# A nanobody against a Bacteroidota sensor of an ECF-type sigma factor

Target sequence: MKPYLILLGLLFLSFGSYAQNTSDAKIRAIKISLITDKMKLNADQATKFWPVYNQYESEMRVIWKAKGALKNERGMTAEEIIDERQKLDERTVSIKAKYKNEFLNIISAAQLNSLYLAESEFKNILINQLKK

Starting nanobody: QVQLQESGGGLVQPGGSLRLSCAASGSLSSFVLMGWYRQAPGKQRELVAAIAIFGITTYADSVKGRFTISRDNAKNTVYLQMNSLKPEDTAVYYCTALDSSTYPLYWGQGTQVTVSS

The two are predicted to dock like this:
Amino acid sequence: MKPYLILLGLLFLSFGSYAQNTSDAKIRAIKISLITDKMKLNADQATKFWPVYNQYESEMRVIWKAKGALKNERGMTAEEIIDERQKLDERTVSIKAKYKNEFLNIISAAQLNSLYLAESEFKNILINQLKK
Amino acid sequence: QVQLQESGGGLVQPGGSLRLSCAASGSLSSFVLMGWYRQAPGKQRELVAAIAIFGITTYADSVKGRFTISRDNAKNTVYLQMNSLKPEDTAVYYCTALDSSTYPLYWGQGTQVTVSS
Repeated sequence: MKPYLILLGLLFLSFGSYAQNTSDAKIRAIKISLITDKMKLNADQATKFWPVYNQYESEMRVIWKAKGALKNERGMTAEEIIDERQKLDERTVSIKAKYKNEFLNIISAAQLNSLYLAESEFKNILINQLKK
Repeated sequence: QVQLQESGGGLVQPGGSLRLSCAASGSLSSFVLMGWYRQAPGKQRELVAAIAIFGITTYADSVKGRFTISRDNAKNTVYLQMNSLKPEDTAVYYCTALDSSTYPLYWGQGTQVTVSS
């Protein structure tokens, strides 16, 4: 069993408010570990990549939270929800296009593909843990 | 300000062992990832091993099975056990730490490892 699956299991044993902060740190650690393993950045790349990745992750998190809020929003019509989701999808494409260019100034195209594969693997791990 | 202090480098014969240590001090931040890079003369600084705060490890292919990374979170210290050393492992070894807040990557000053017959 991959070690990060064991760590994900431990997150569901959390206790109290201190556990909430620890769970977020554990989730980020798993994601960063997958990225590190897949990309094998050299030193110059690593120094430049991580701050840009933080900016990218921050912008994507705003979108992800907004999409989550739409699922539970009362007081919106179905058409309003569809339109707002479409706007969020357009922003996602724009953010990815922007950061593709910034990443390619730092890393190779092969490494960028590995980043996207690592992010996809991370999402699948989280989804599979929640189904169990 | 975060400071990284490496120790344990030196001269060793092929087949020998060394254990590197790196203690992080300064900021209250937790380090989501700690690790080791190395730079041989005329080469780029390359990743050797990394370990996440909760124990997930990664290794360069060239060191798998010979090197073991570990960490003590209470001491903010990372260790690299290097066994079966080869002349090609000769390099300056740099400690790194990735802060969880804004992802600055911190570097130590380096420690020399020389594997020579």

The site on the sensor protein was mostly helical. One stretch, Ala25 to Asp37, faced the nanobody's CDR1 and CDR2 loops. Another, Ala43 to Glu57, faced CDR3 and the framework, with target Leu41 and Asn42 in a loop between them. Residues were numbered sequentially along each chain, not by an antibody scheme.

All structures and binding effects were computed rather than measured, and may be mistaken. Each design changed the reference, the best nanobody up to that point, and was compared with it.

## The CDR loops across the helices

With arginine in place of Ile53 and lysine in place of Tyr103, predicted binding was far weaker. In CDR3, Tyr103 had hydrogen-bonded to target Arg28 and Glu57 and lain against Arg28, Ile32, Trp50, Tyr53 and Asn54. Ile53, in CDR2, had only grazed target Ala29. Losing the ring seemed the likelier cause, though the changes were not separated.

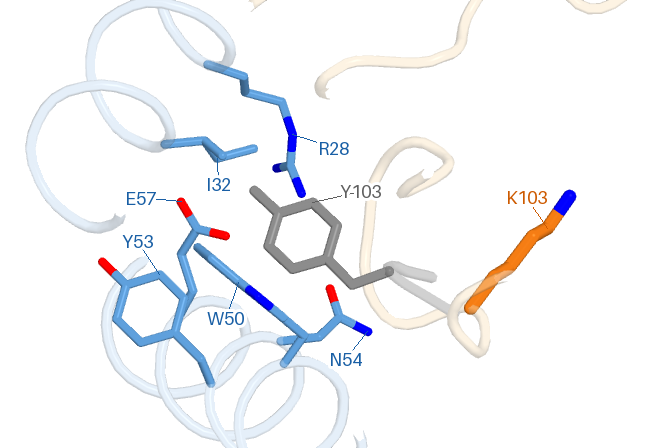
Lysine in place of Tyr103, overlaid on the earlier pose near target Arg28, Trp50 and Glu57, with the old side chain gray, the new orange and the target blue. The close-ups each come from a single predicted structure, whose polar contacts are dashed; the text follows the consensus of the predictions, so the two can differ.

When phenylalanine in place of Leu33 and tyrosine in place of Leu105 were introduced, modelled binding weakened greatly. Leu33 in CDR1 had rested on target Ile32 and Thr36, and Leu105 in CDR3 on target Ala46. The rings may have crowded the interface, but no reliable pose emerged to show it.

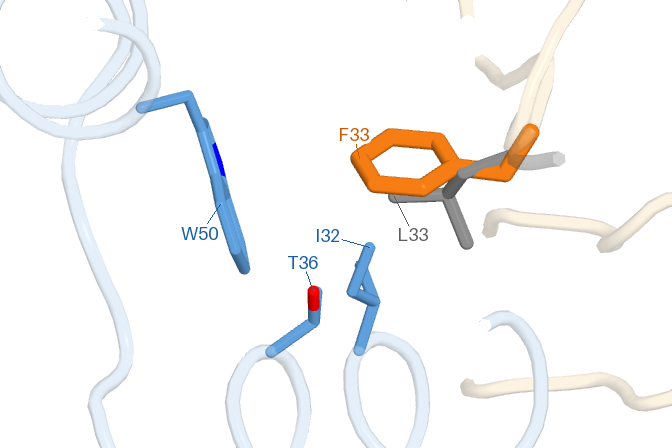
Phenylalanine in place of Leu33, near target Ile32, Thr36 and Trp50.

Leucine in place of Ile56, with glycine in place of Leu98, sent computed affinity sharply down. Ile56 in CDR2 had met target Ile30 and Ser33, while Leu98 in CDR3 had leaned on target Trp50. Glycine removed that hydrophobic side chain and may also have loosened the loop.

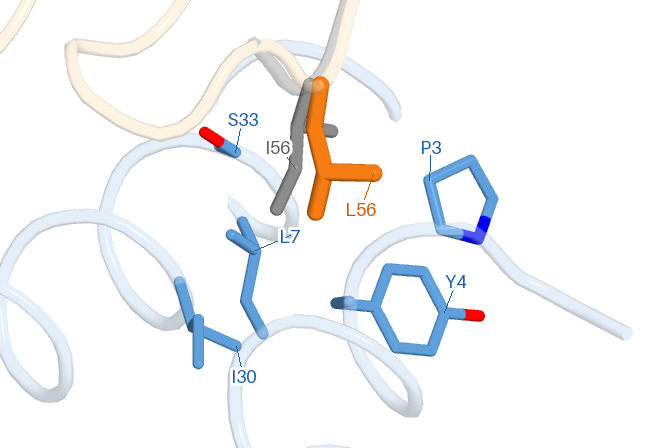
Leucine in place of Ile56, overlaid on the earlier pose near target Ile30 and Ser33.

Given valine in place of Ile56 alone, the design was expected to fall short of the reference. It could not be placed with confidence. Valine kept the branching but was one carbon shorter, suggesting that the contact with target Ile30 and Ser33 depended on isoleucine's reach.

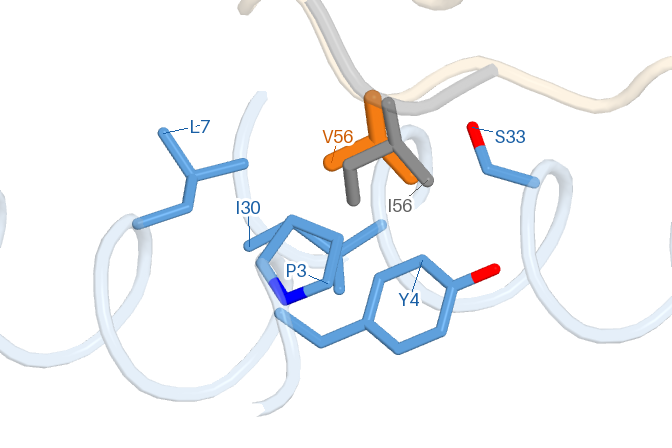
Valine in place of Ile56, near target Ile30 and Ser33.

In the model, aspartate in place of Ile56 and valine in place of Leu98 left the nanobody much worse at binding. Aspartate would have brought a charge beside the nonpolar target Ile30, and valine offered less reach toward target Trp50. Either could have contributed.

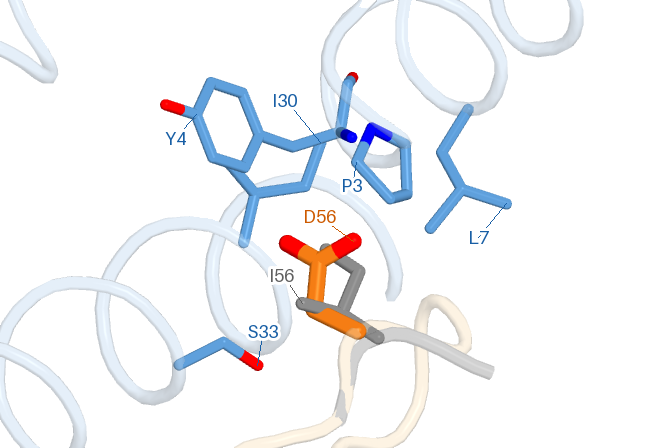
Aspartate in place of Ile56, overlaid on the earlier pose near target Ile30 and Ser33.

Aspartate in place of Phe54 and threonine in place of Ser101 were predicted to make binding far weaker. The CDR2 ring had covered target Ala25 and Lys26, whereas Ser101 in CDR3 had merely brushed target Arg28 and Asn54. A carboxylate might have paired with target Lys26, but no dependable pose supported that.

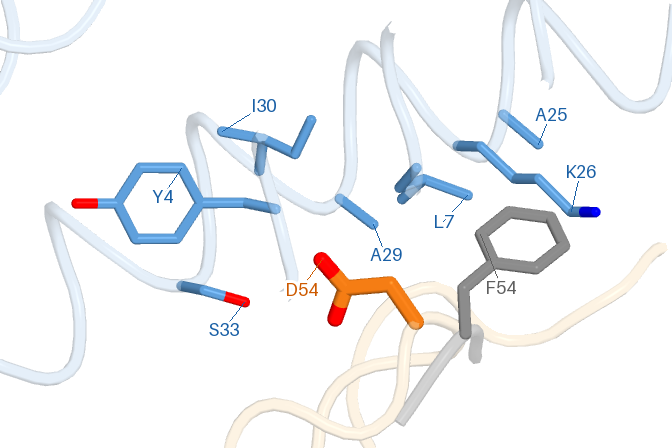
Aspartate in place of Phe54, near target Ala25, Lys26 and Ala29.

With tyrosine in place of Leu33 and glycine in place of Ala52, computed binding fell steeply. Ala52 in CDR2 had scarcely reached target Ala29 and Ser33. A ring may again have fitted poorly against target Ile32 and Thr36, although added flexibility from glycine could not be excluded.

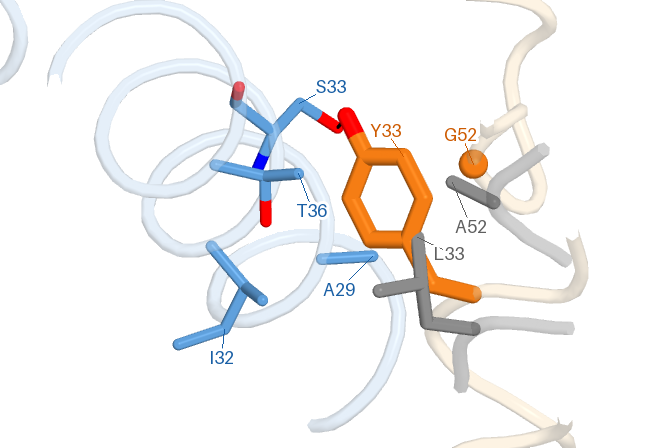
Tyrosine in place of Leu33 and glycine in place of Ala52, near target Ala29, Ile32 and Thr36.

For tyrosine in place of Phe54 with glutamine in place of Tyr103, predicted affinity was far lower. The first change kept a ring available to target Ala25 and Lys26. The second kept hydrogen-bonding groups but gave up the aromatic surface against target Ile32, Trp50 and Tyr53, plausibly the greater loss.

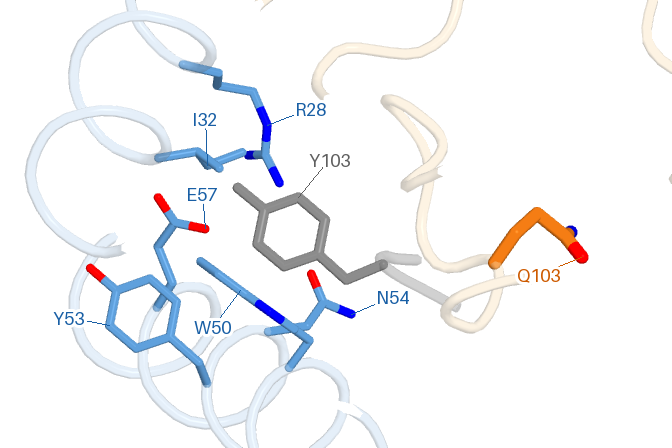
Glutamine in place of Tyr103, overlaid on the earlier pose near target Arg28, Trp50 and Tyr53.

A design with valine in place of Ser101 and proline in place of Tyr103 was expected to bind far less well than the reference. Proline could not reproduce tyrosine's hydrogen bonds to target Arg28 and Glu57, and its constrained backbone may have reshaped CDR3.

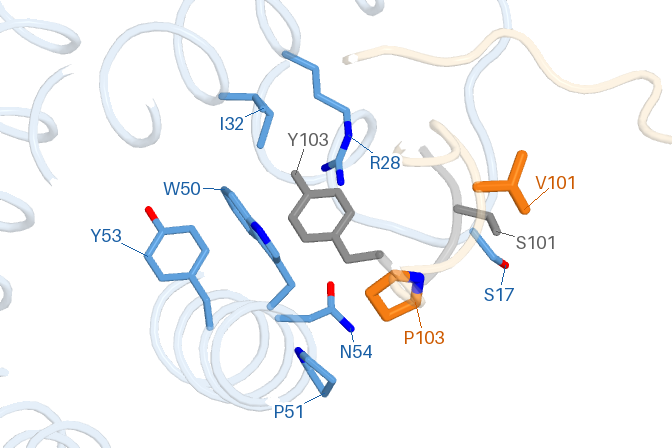
Valine in place of Ser101 and proline in place of Tyr103, near target Arg28, Trp50 and Asn54.

Alanine in place of Thr102 appeared to leave the modelled nanobody a much poorer binder. This CDR3 threonine had made only glancing contact with target Asn54, so the contacts did not explain the loss. It may have supported the loop's shape.

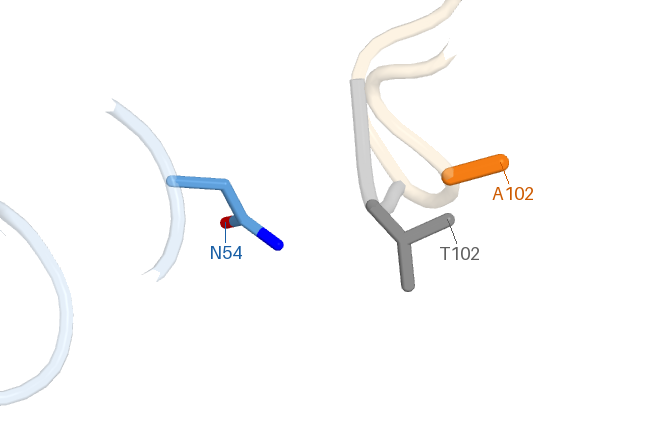
Alanine in place of Thr102, near target Asn54.

Asparagine in place of Phe54 was predicted to strengthen binding, and this design replaced the start as the reference. The small, neutral amide settled against target Ala29 instead of Ala25 and Lys26, while binder Thr58 lost its hydrogen bond to target Asp37. These contacts did not readily explain the gain, but the ring was evidently dispensable.

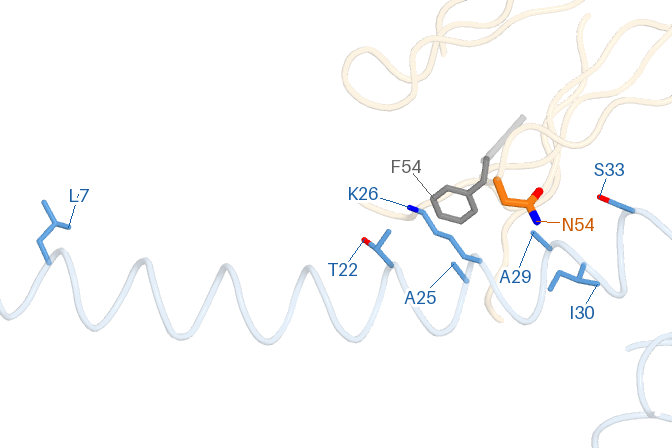
Asparagine in place of Phe54, near target Ala25, Lys26 and Ala29.

When proline in place of Leu98 and glutamate in place of Ser100 entered this reference, predicted binding weakened severely. Leu98 had contacted target Trp50, and the Ser100 backbone had hydrogen-bonded to target Arg28. Proline may have distorted CDR3 beyond anything a new charge pair could repay.

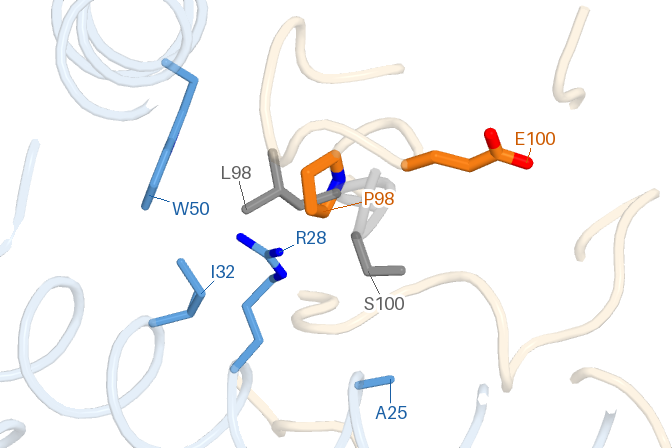
Proline in place of Leu98 and glutamate in place of Ser100, overlaid on the earlier pose near target Arg28 and Trp50.

## The patch around target Ala46

With methionine in place of Leu105, computed affinity stayed about level, and the change was not kept. The flexible hydrophobic chain rested on target Ala46 as leucine had. Binder Tyr37 lost a hydrogen bond to the backbone of target Leu41, with no evident net cost.

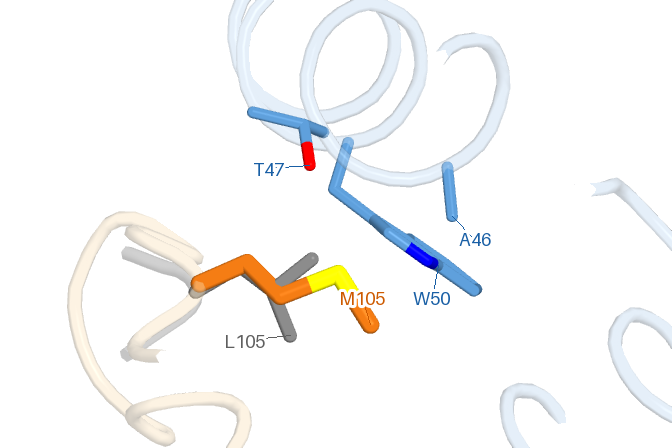
Methionine in place of Leu105, near target Ala46, Thr47 and Trp50.

Given glycine in place of Ser30 and tryptophan in place of Leu105, the design was expected roughly to equal the reference, which was retained. Glycine gave up a faint CDR1 contact with target Ala25, while tryptophan spread from target Ala46 onto Thr47 and Trp50. Losses elsewhere may have offset this: binder Gln44 no longer bonded to target Asn42, and binder Tyr103 let go of target Tyr53 and Glu57.

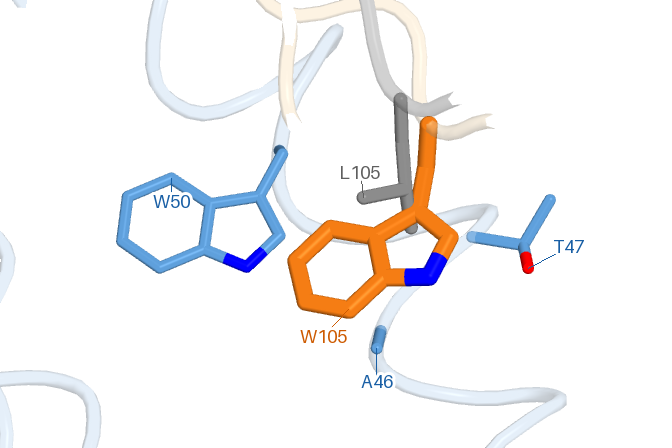
Tryptophan in place of Leu105, near target Ala46, Thr47 and Trp50.

In the model, isoleucine in place of Ala50 and phenylalanine in place of Leu105 left binding worse. Isoleucine firmed up a marginal CDR2 contact with target Thr36, and phenylalanine reached target Trp50 as well as Ala46. However, binder Gln44 again lost its hydrogen bond to target Asn42, hinting that added bulk disturbed the framework's fit.

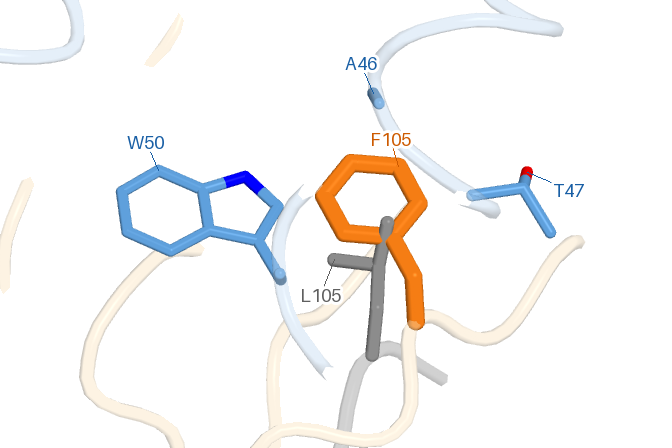
Phenylalanine in place of Leu105, near target Ala46 and Trp50.

## CDR1 opposite target Ile32 and Thr36

Valine in place of Leu33 and glycine in place of Thr102 were predicted to make binding far weaker. Valine shortened the side chain that had met target Ile32. Since alanine at binder position 102 had been damaging by itself, removing that threonine might have sufficed here too.

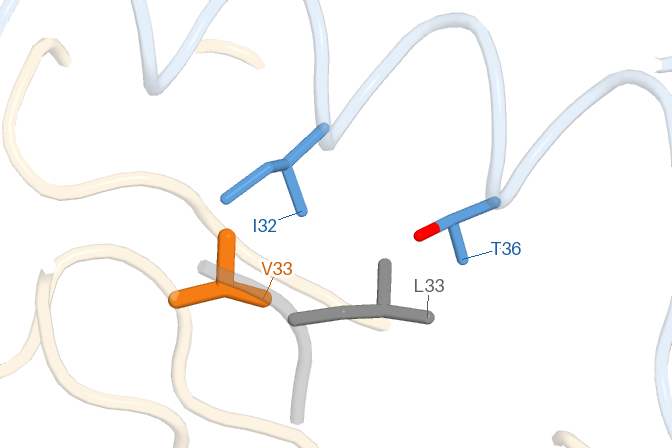
Valine in place of Leu33, near target Ile32 and Thr36.

When isoleucine in place of Val32 and glutamine in place of Leu33 were introduced, modelled binding improved, and both were carried forward. Isoleucine added target Arg28 to valine's contacts with target Ala29 and Ile32. Glutamine still lay against target Ile32, and also touched and hydrogen-bonded to Thr36, apparently suiting this partly polar patch. Elsewhere, binder Asn54 gained a hydrogen bond to the backbone of target Lys26, while binder Tyr37 lost its bond to target Leu41 and binder Tyr103 its packing against target Arg28. Neither change could be credited alone.

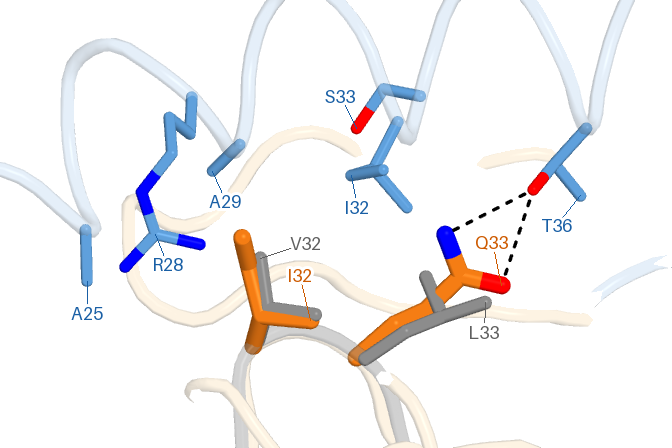
Isoleucine in place of Val32 and glutamine in place of Leu33, near target Arg28, Ile32 and Thr36.

## CDR3 beside target Asn54

Asparagine in place of Ser101, with glutamate in place of Pro104, raised predicted affinity and gave a new reference. Where serine had only skimmed target Asn54, the backbones of binder Asn101 and Thr102 now hydrogen-bonded to it. The binder's own Asn54 lost contact with target Ala29. Neither residue at position 104 touched the target steadily, so the pair may have acted through the loop's conformation.

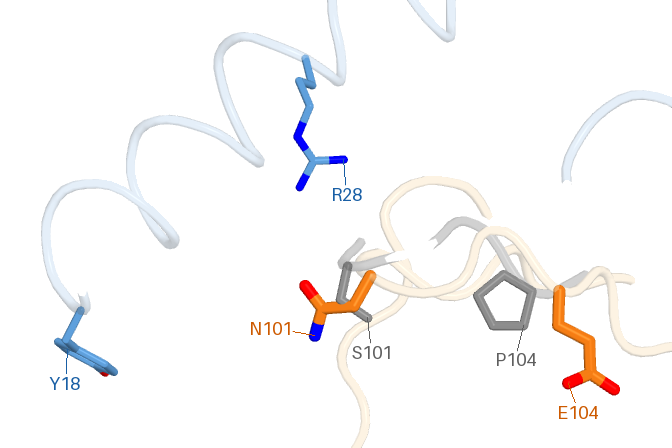
Asparagine in place of Ser101 and glutamate in place of Pro104, with target Tyr18 and Arg28.

## The whole interface

That design was the best overall and was predicted to bind far better than the start. It carried Ile32, Gln33, Asn54, Asn101 and Glu104 in a confidently modelled complex.

Final nanobody: QVQLQESGGGLVQPGGSLRLSCAASGSLSSFIQMGWYRQAPGKQRELVAAIAINGITTYADSVKGRFTISRDNAKNTVYLQMNSLKPEDTAVYYCTALDSNTYELYWGQGTQVTVSS

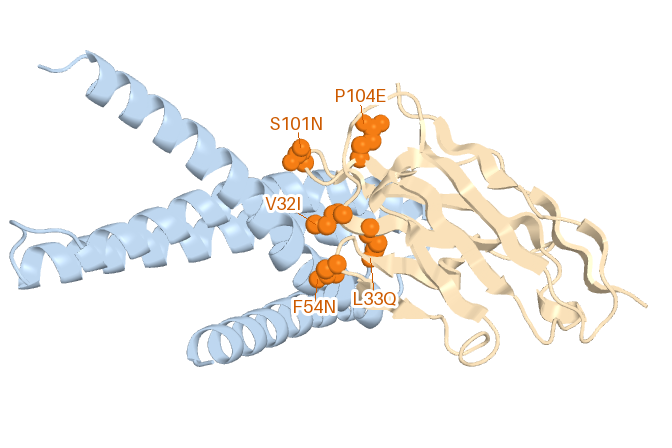
The final complex, with the target pale blue, the binder pale orange and side chains differing from the start as orange spheres.

The predictions favored a CDR3 with tyrosine at 103, offering a ring to target Ile32, Trp50 and Tyr53 and hydrogen bonds to Arg28 and Glu57. They also favored leucine at 98, threonine at 102 and the Asn101 and Glu104 pair, with the loop backbone bonded to target Asn54. CDR1 did best with isoleucine at 32 together with glutamine at 33, whose amide suited target Thr36. CDR2 did best with a small neutral amide at 54 and isoleucine at 56. Framework Tyr37, Gln44, Arg45 and Trp107, never varied, held target Asn42, Ala43 and Thr47.

Leucine or methionine sufficed at binder position 105, where designs with rings brought no net gain. The clearest changes to avoid were shortening Ile56 and trimming Thr102, each tested alone. On the weaker evidence of paired changes, the predictions also disfavored replacing Tyr103 or Leu98, a ring at binder position 33, and aspartate at binder position 54.